The target is small ribosomal subunit protein uS15 from Histophilus somni.

Target sequence: MSLSTEKKAAIVAEFGRDAKDTGSSEVQIALLTAQINHLQAHFSTHKKDHHGRRGLLRMVSRRRKLLDYLKRTDLAKYSEIIARLGLRR

Starting antibody Fv, numbered sequentially along each chain: VH: EVQLVQSGAEVKKPGSSVKVSCKASGYSSSGFPISWVRQAPGQGLEWMGEIDPVFDKIYYAQKFQGRVTITADESTSTAYMELSSLRSEDTAVYYCARARGLFTPLEYWGQGTLVTVSS VL: NFMLTQPHSVSESPGKTVTISCTRSSGNIGSGYVQWYQQRPGSAPTTVIYRNNERPSGVPDRFSGSIDSSSNSASLTISGLKTEDEADYYCQSFDSIHVALVFGGGTKLTVL

Modelled complex:
């Protein structure tokens, strides 16, 4: 995993209520999405990293649980975040 | 404090293109999304598109698809909007604007760039 | 994209209350946050309401917002009208299908 401190801070600022909002569902979904995208690029060139693939699958599962929670608790925010992150399908 | 400074007014002929710049200065050097909104004289606000450098996404309003190109240069904190095949009805003030966060309104607005299209 | 429809103009006397409507043509008003912007001539818009009903710091509490799912609309209410409230007002929401911002057509408020 290799998201920079600067990239994480930008995501928190964009998706959170303020620059220190690291715990909200929307911020966690965005951080997981950036980590998943980064690792998917890695696995397209390192197809034999089976341990890393299991970690990727766990992140995808956690993001889905957070998305399900957000859909139940804040439909407007859920609708915007899935659209902006490209998670509709 | 974030400031958005746009390039100056332009007079263009029909069929040509215009490229408006929007430089972010002050506090923020981060890659927040930048939207482009225009307003024809005496008319309402019309969203044209947006670039989000954090997730490398660009979105265009359907009305402008094929005529507008939005880009950004992160090294200079500058976004650009280019509108091609100009018509007289494209005469408007063009704003760049940015939210403080994703679920907030467009809070920081550039000063606007008047583009006049006349023969 | 859906449309947001506002009255072209509204007017009311100082000290009175005005409500500006914003009706969504398709889909549910509640599936995107509604923002409200104030624009005076020659100036860029400024925010008076965000996330349906929240006020930015510095906006007087006589400005309030609401949504109503039964009429599929949002409302901006300004009580205790002052002459300085005379401006154009725009609602705005997010279209999650097209990933687009949608503005209402705008309402000119005149304070007589």
């Amino acid at each position: 995993m290799s998201l920079s401190t600067e990239k994480k801070a930008a995501i928190v600022a964009e998706f959170g209520r303020d620059a220190k909002d690291t715990g909200s569902s929307e911020v966690q979904i965005a951080l997981l999405t950036a980590q998943i995208n980064h690792l998917q690029a890695h696995f397209s060139t390192h197809k034999k990293d089976h341990h890393g693939r299991r970690g990727l699958l766990r992140m995808v599962s956690r993001r889905r649980k957070l998305l399900d929670y957000l859909k139940r608790t804040d439909l407007a925010k859920y609708s915007e975040i899935i659209a902006r992150l490209g998670l509709r399908r | 404090e974030v400031q958005l400074v746009q390039s100056g007014a332009e007079v263009k002929k029909p069929g040509s293109s215009v490229k408006v710049s929007c430089k972010a200065s002050g506090y923020s050097s981060s890659g927040f999304p930048i939207s482009w909104v225009r307003q024809a004289p005496g008319q309402g606000l019309e969203w044209m598109g947006e670039i989000d450098p954090v997730f490398d996404k660009i979105y265009y309003a359907q009305k402008f698809q094929g005529r507008v190109t939005i880009t950004a240069d992160e090294s200079t904190s500058t976004a650009y909007m280019e509108l091609s095949s100009l018509r007289s009805e494209d005469t408007a003030v063009y704003y760049c604007a940015r939210a403080r966060g994703l679920f907030t309104p467009l809070e920081y607005w550039g000063q606007g760039t008047l583009v006049t299209v006349s023969s | 994209n859906f449309m947001l429809t506002q009255p072209h103009s509204v007017s009311e006397s100082p000290g009175k209350t005005v409500t500006i409507s914003c009706t969504r043509s398709s889909g549910n008003i509640g599936s995107g946050y509604v923002q409200w912007y104030q624009q005076r001539p020659g100036s860029a818009p400024t925010t008076v309401i965000y996330r349906n009903n929240e006020r930015p710091s510095g906006v007087p509490d006589r400005f309030s917002g609401s949504i109503d799912s039964s009429s599929n609309s949002a409302s901006l209410t300004i009580s205790g009208l002052k002459t300085e409230d005379e401006a154009d007002y725009y609602c705005q929401s997010f279209d999650s299908i097209h990933v687009a911002l949608v503005f209402g057509g705008g309402t000119k408020l005149t304070v007589l």

Every structure and binding effect described here is computed, not measured.

Round 1. How does the design fare with heavy-chain F to Q at position 103, plus light-chain G to Y at 32 and F to N at 94? F103 touches target E26, K77 and E80, G32 grazes A76, and F94 covers E80, A83 and R84.

Result: It probably falls far short of the start. No reliable pose emerges, though losing two aromatic contacts is a plausible cause.

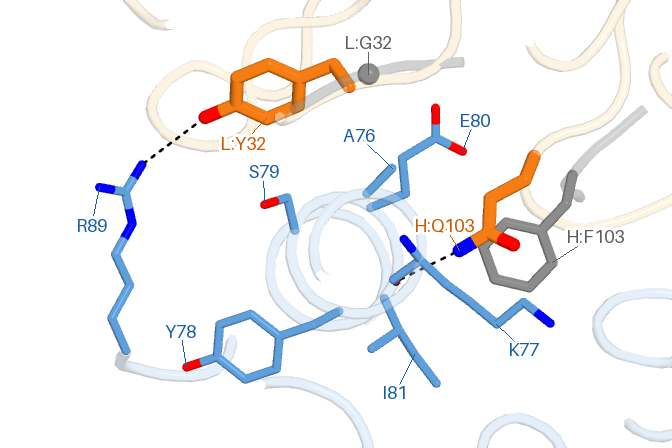
Heavy-chain F to Q at 103 and light-chain G to Y at 32 (old gray, new orange), with target A76, K77 and E80 (blue). In every panel, a dashed line is a polar contact in that particular model; the text follows the consensus of the predictions, so the two can differ.

Round 2. Is predicted binding worse after heavy-chain G to S at position 31 and light-chain S to K at 31? The glycine has no steady contact, and the light-chain serine brushes target L75, A76 and S79.

Result: No, it is slightly better, and this becomes the working design. Heavy-chain S31 finds no partner, while the lysine's long side chain reaches target L75, perhaps explaining the gain.

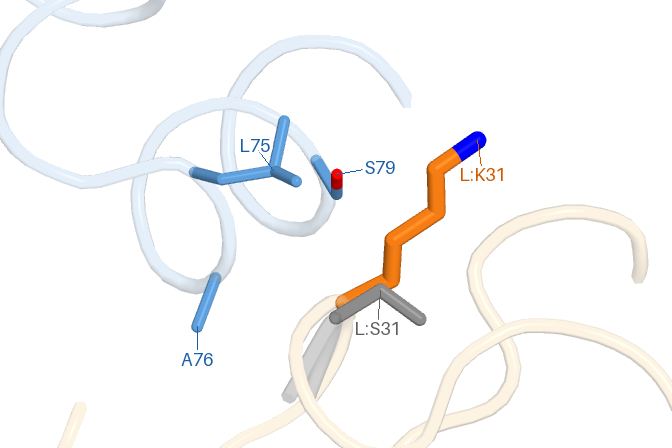
Light-chain S to K at 31, with target L75, A76 and S79.

Round 3. Does modelled affinity improve with heavy-chain P to Y at position 33 and Y to K at 59, plus light-chain S to L at 96 and I to Y at 97? In order, the originals contact target E14, R84's backbone, S79 and R88, and R88.

Result: No, it drops sharply. Y33 meets target R84 and L96 adds packing, but K59 loses the backbone hydrogen bond. Reduced packing on target E14 may also hurt.

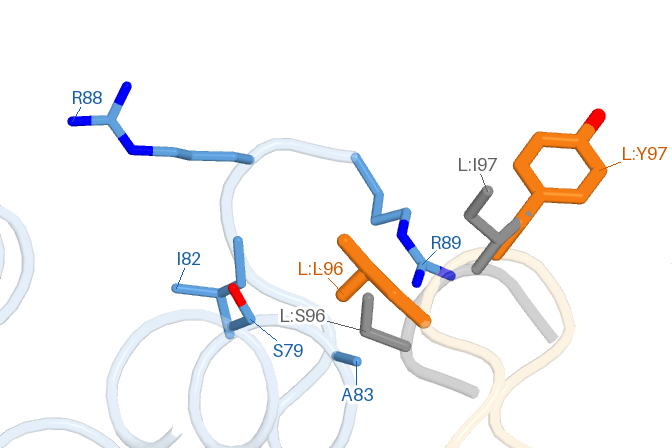
Light-chain S to L at 96 and I to Y at 97, with target S79, R88 and R89.

Round 4. Do heavy-chain V to Y at position 54 and L to F at 102, plus light-chain K to W at 31 and F to D at 94, weaken predicted binding? The heavy-chain pair flanks target E14, K31 touches L75, and F94 covers E80, A83 and R84.

Result: Yes, it is predicted to be far weaker. Without a dependable pose, contacts cannot say why.

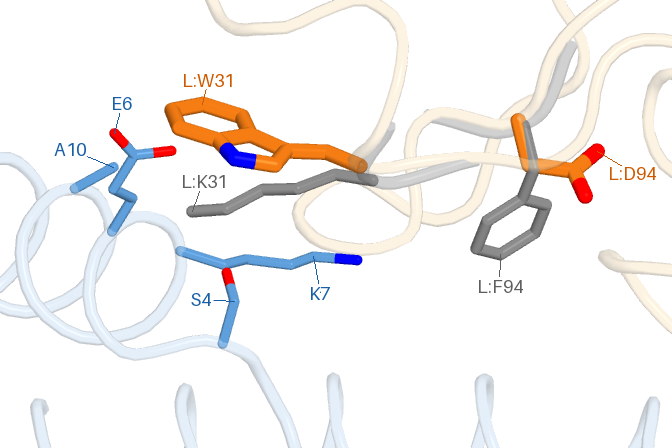
Light-chain K to W at 31 and F to D at 94, with the old binder overlaid on the new pose near target K7 and A10.

Round 5. Is the design better, worse or the same with heavy-chain V to Y at position 54 and F to Y at 55, plus light-chain K to Y at 31 and S to H at 96? V54's backbone bonds to target K7, F55 nestles among I11, F15, A30, A34 and L85, and the light-chain pair touches L75, S79 and R88.

Result: Worse, by prediction. The light-chain contacts persist, but Y54 loses the backbone bond and Y55 keeps only target F15 and L85. This greasy patch may dislike added bulk and hydroxyls.

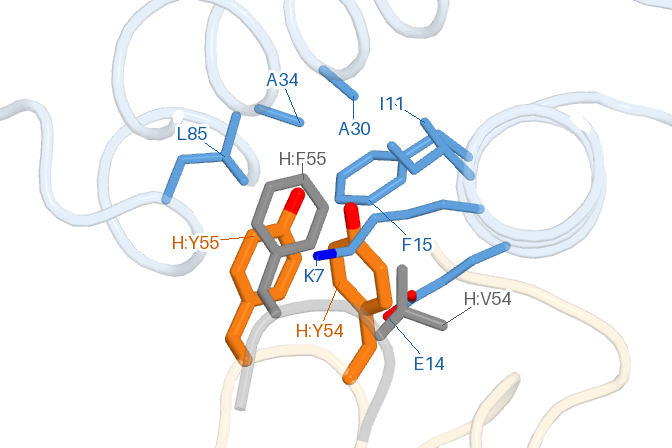
Heavy-chain V to Y at 54 and F to Y at 55, with target I11, F15 and L85.

Round 6. Gain, loss or wash for heavy-chain D to L at position 52, V to F at 54 and L to P at 102, plus light-chain S to N at 96? The heavy-chain trio surrounds target E14, with L102 bonded to it backbone to backbone. S96 touches target S79 and R88.

Result: A large predicted loss. P102 and F54 still pack against the target but lose their backbone bonds. Proline has no amide hydrogen to donate, which probably contributes.

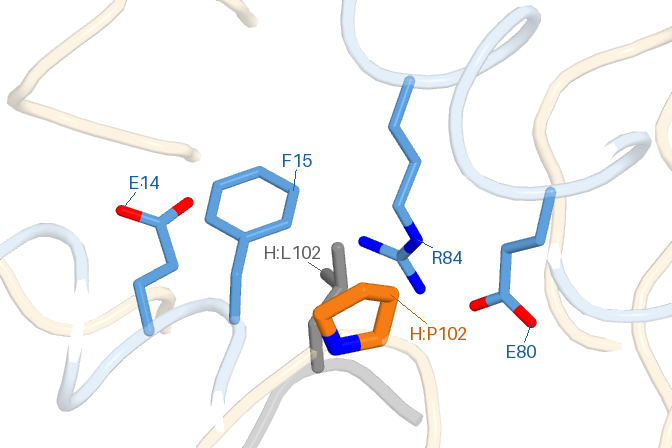
Heavy-chain L to P at 102, with target E14, F15 and R84.

Round 7. How does the design respond to heavy-chain G to N at position 101, F to Y at 103 and E to A at 107, plus light-chain I to R at 97? G101 grazes target A13 and E14, F103's neighbours include E26 and K77, E107 has no steady partner, and I97 bonds to R88.

Result: It probably edges ahead, and all four changes are kept. N101 hydrogen-bonds to target R17's backbone and Y103 to target E26, suggesting this region rewards polar groups.

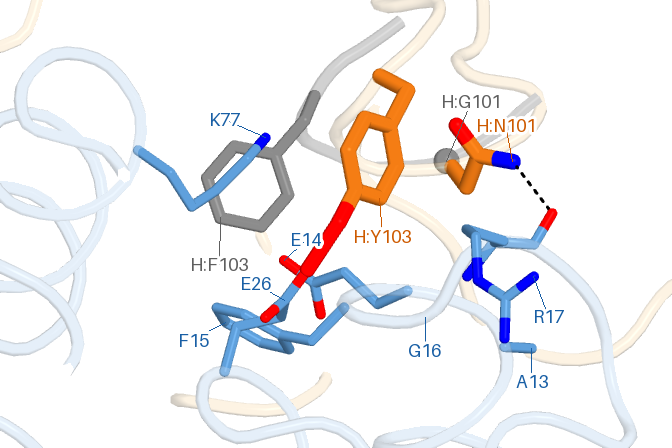
Heavy-chain G to N at 101 and F to Y at 103, with target R17 and E26.

Round 8. Is predicted binding worse after heavy-chain P to R at position 33, E to D at 50 and V to T at 54? The originals contact target E14, R84 and K7, respectively.

Result: No, it is about the same, so the working design stays. D50 keeps the salt bridge and T54 the backbone bond. R33 pairs with target E14, perhaps offset by repulsion from R84.

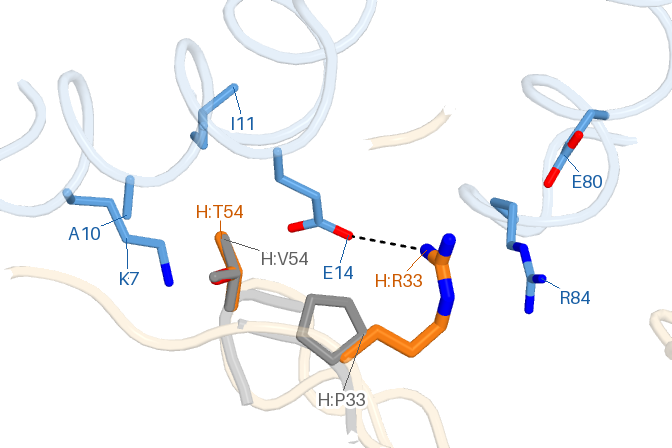
Heavy-chain P to R at 33 and V to T at 54, with target K7, E14 and R84.

Round 9. Does modelled affinity rise with heavy-chain D to A at position 52, plus light-chain Y to A at 33 and F to R at 94? D52 sits near target E14, Y33 contacts D74, A76 and K77, and F94 covers E80, A83 and R84.

Result: No, it slips slightly. The alanines make little contact, and heavy-chain E50 loses target R84. A new salt bridge from R94 to target E80 may soften the cost.

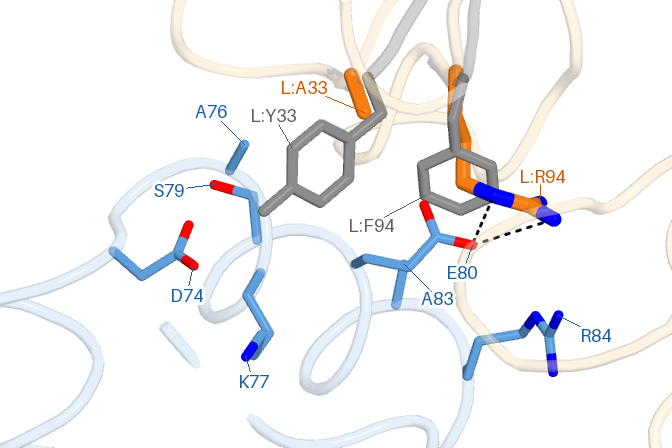
Light-chain Y to A at 33 and F to R at 94, with target D74, E80 and R84.

Round 10. Do heavy-chain D to L at position 52, plus light-chain K to L at 31 and S to N at 96, weaken predicted binding? D52 neighbours the like-charged target E14, and the others touch L75, S79 and R88.

Result: Yes, it is predicted to be weaker. The light-chain contacts hold, but hydrogen bonds to target K7 and R17 vanish. D52 may help position the heavy-chain loops despite its charge.

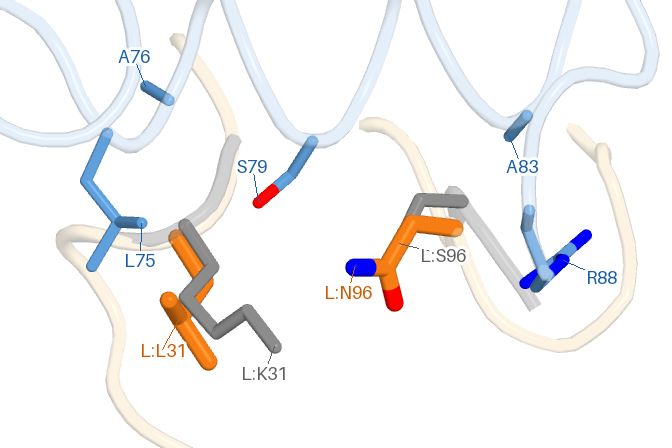
Light-chain K to L at 31 and S to N at 96, with target L75, S79 and R88.

Round 11. Better, worse or the same with heavy-chain A to T at position 99 and light-chain S to Y at 96? A99 lacks steady contact, while S96 touches target S79 and bonds to R88.

Result: The same, as computed, and neither is kept. Y96 retains target S79 but loses the R88 bond, which may be dispensable.

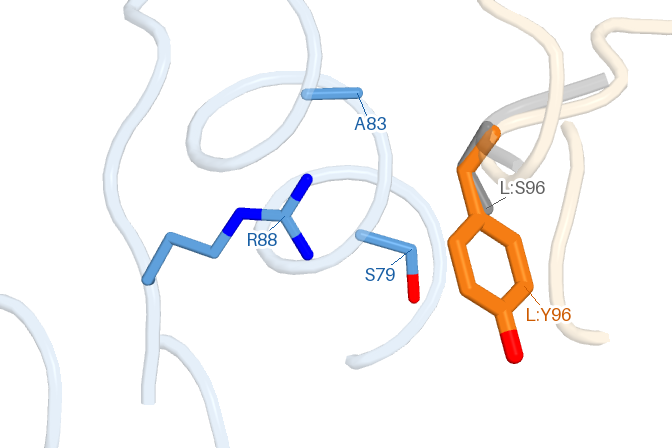
Light-chain S to Y at 96, with target S79, A83 and R88.

Round 12. Gain, loss or wash for heavy-chain Y to D at position 103, plus light-chain G to V at 30 and K to L at 31? Y103 contacts target G16, R17, E26 and K77, G30 grazes A76, and K31 touches L75.

Result: A predicted gain, and all three carry forward. D103 trades the ring's contacts for a salt bridge with target K77. That is a likely contributor, though leucine may also suit target L75 better than lysine does.

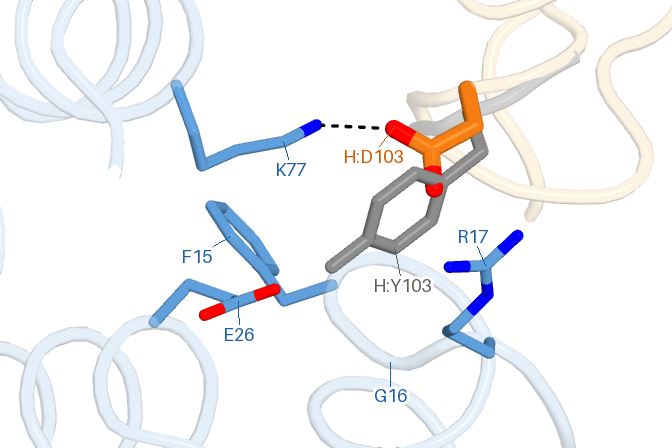
Heavy-chain Y to D at 103, with target R17, E26 and K77.

Round 13. Is predicted binding worse after heavy-chain L to K at position 102 and light-chain R to S at 97? L102 lies among target E14, F15, E80 and R84, and R97 skims R88.

Result: Yes, it is worse. K102 keeps the backbone bond and adds a salt bridge to target E14, but placing charge beside F15 and R84 probably costs more.

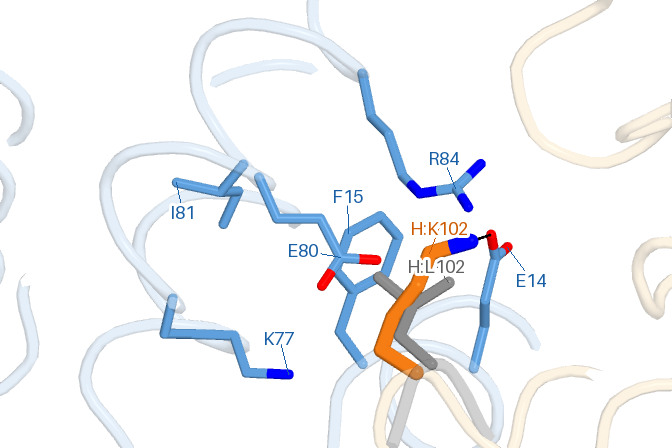
Heavy-chain L to K at 102, with target E14, F15 and R84.

Round 14. How does the design fare with heavy-chain E to K at position 50, plus light-chain L to R at 31 and F to N at 94? E50 pairs with target R84, L31 touches L75, and F94 covers E80, A83 and R84.

Result: It probably trails the working design badly. K50 puts a like charge beside target R84, and N94 contacts only E80, both plausible penalties.

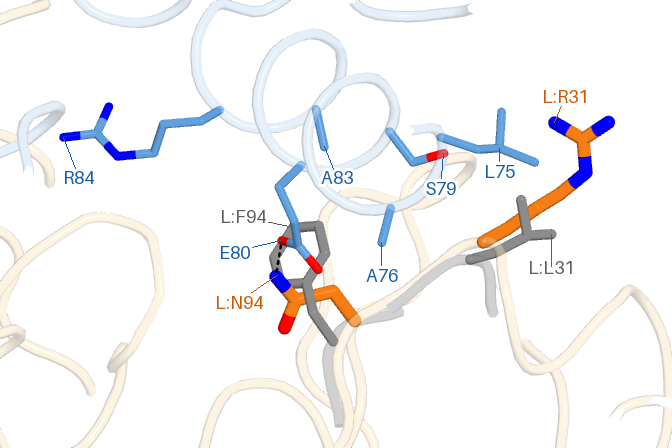
Light-chain L to R at 31 and F to N at 94, with target L75, E80 and R84.

Round 15. Does modelled affinity improve with heavy-chain S to Y at position 31, E to W at 50 and F to Y at 55, plus light-chain R to E at 97? S31 and R97 graze the target, E50 pairs with target R84, and F55 fills the greasy patch.

Result: No, it falls steeply. W50 touches target R84 but cannot balance its charge, and Y55 bonds to target A30's backbone but loses I11. Either could be responsible.

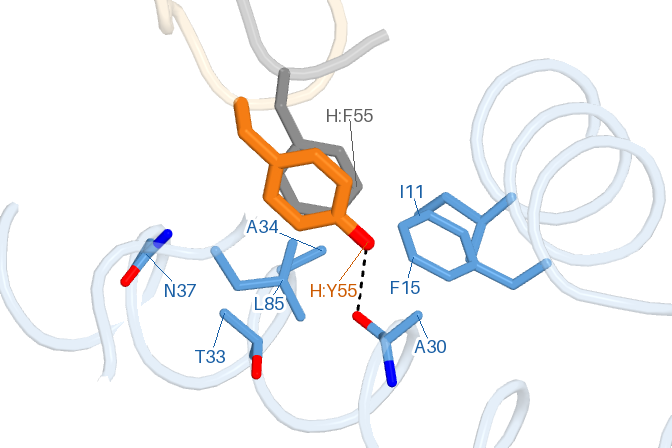
Heavy-chain F to Y at 55, with target I11, F15 and A30.

Round 16. Do heavy-chain S to P at position 28, D to M at 52, N to R at 101 and L to R at 102 weaken predicted binding? S28 has no steady contact, D52 and L102 adjoin target E14, and N101 bonds to G16 and R17.

Result: Yes, it is expected to be weaker. R102 gains a salt bridge to target E26 but leaves E80 and R84 and approaches the positive R17, possibly a poor trade.

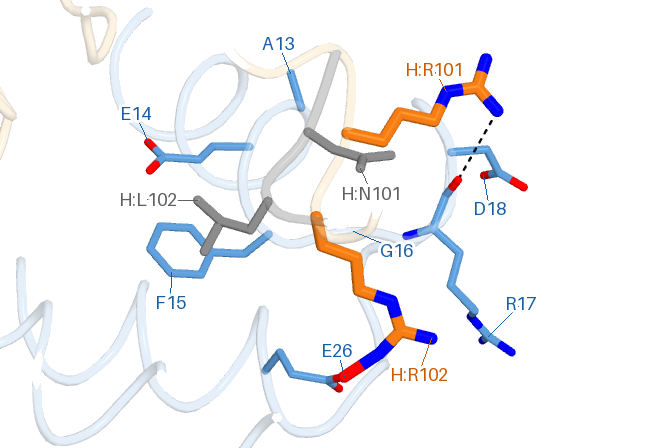
Heavy-chain N to R at 101 and L to R at 102, with target R17, D18 and E26.

Round 17. Better, worse or the same with heavy-chain V to F at position 54 and N to Y at 101? V54 contacts target K7 and I11, and N101 bonds to the backbone of G16 and R17.

Result: Far worse, by prediction. Both rings crowd onto target E14 and F15, Y101 gives up the loop bonds, and heavy-chain F55 loses target I11 and A34. The added bulk seems to displace better contacts.

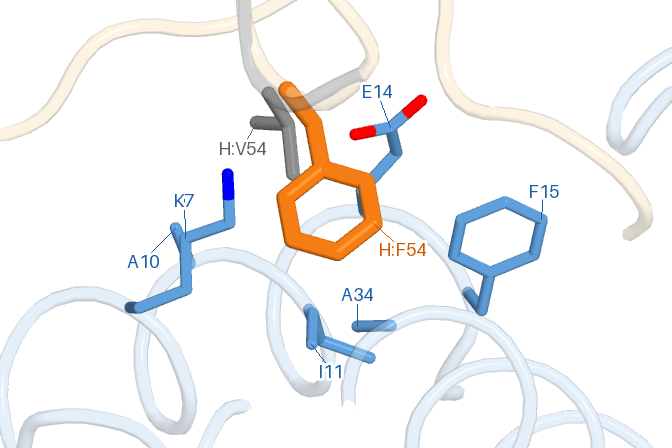
Heavy-chain V to F at 54, with target K7, I11, E14 and F15.

The best design comes from round 12 and includes the changes from rounds 2 and 7. It is predicted to bind far better than the start.

Final sequence: VH: EVQLVQSGAEVKKPGSSVKVSCKASGYSSSSFPISWVRQAPGQGLEWMGEIDPVFDKIYYAQKFQGRVTITADESTSTAYMELSSLRSEDTAVYYCARARNLDTPLAYWGQGTLVTVSS VL: NFMLTQPHSVSESPGKTVTISCTRSSGNIVLGYVQWYQQRPGSAPTTVIYRNNERPSGVPDRFSGSIDSSSNSASLTISGLKTEDEADYYCQSFDSRHVALVFGGGTKLTVL

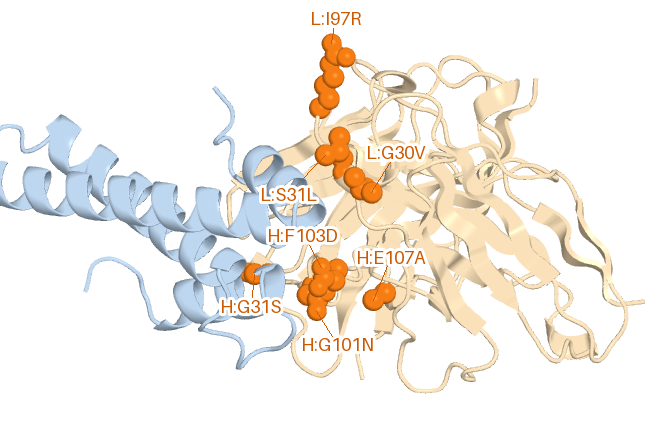
The final complex, with the target pale blue, the binder pale orange and side chains that differ from the start as orange spheres.

Because the changes come in groups, preferences at single positions remain inferences. The predictions favor hydrophobic anchors: heavy-chain F55 against target I11, F15 and L85, heavy-chain L102 against F15 with its backbone bond to E14, and light-chain F94 across E80, A83 and R84. At the edge, light-chain L31 covers target L75 and light-chain Y33 bonds to D74.

Around those anchors, they favor acids at heavy-chain 50 and 103 facing target R84 and K77, and asparagine at heavy-chain 101 for the target's loop backbone. They disfavor aromatics at heavy-chain 54, tyrosine at 55, positive charge or proline at 102, and nonpolar replacements for D52, however awkward its charge looks.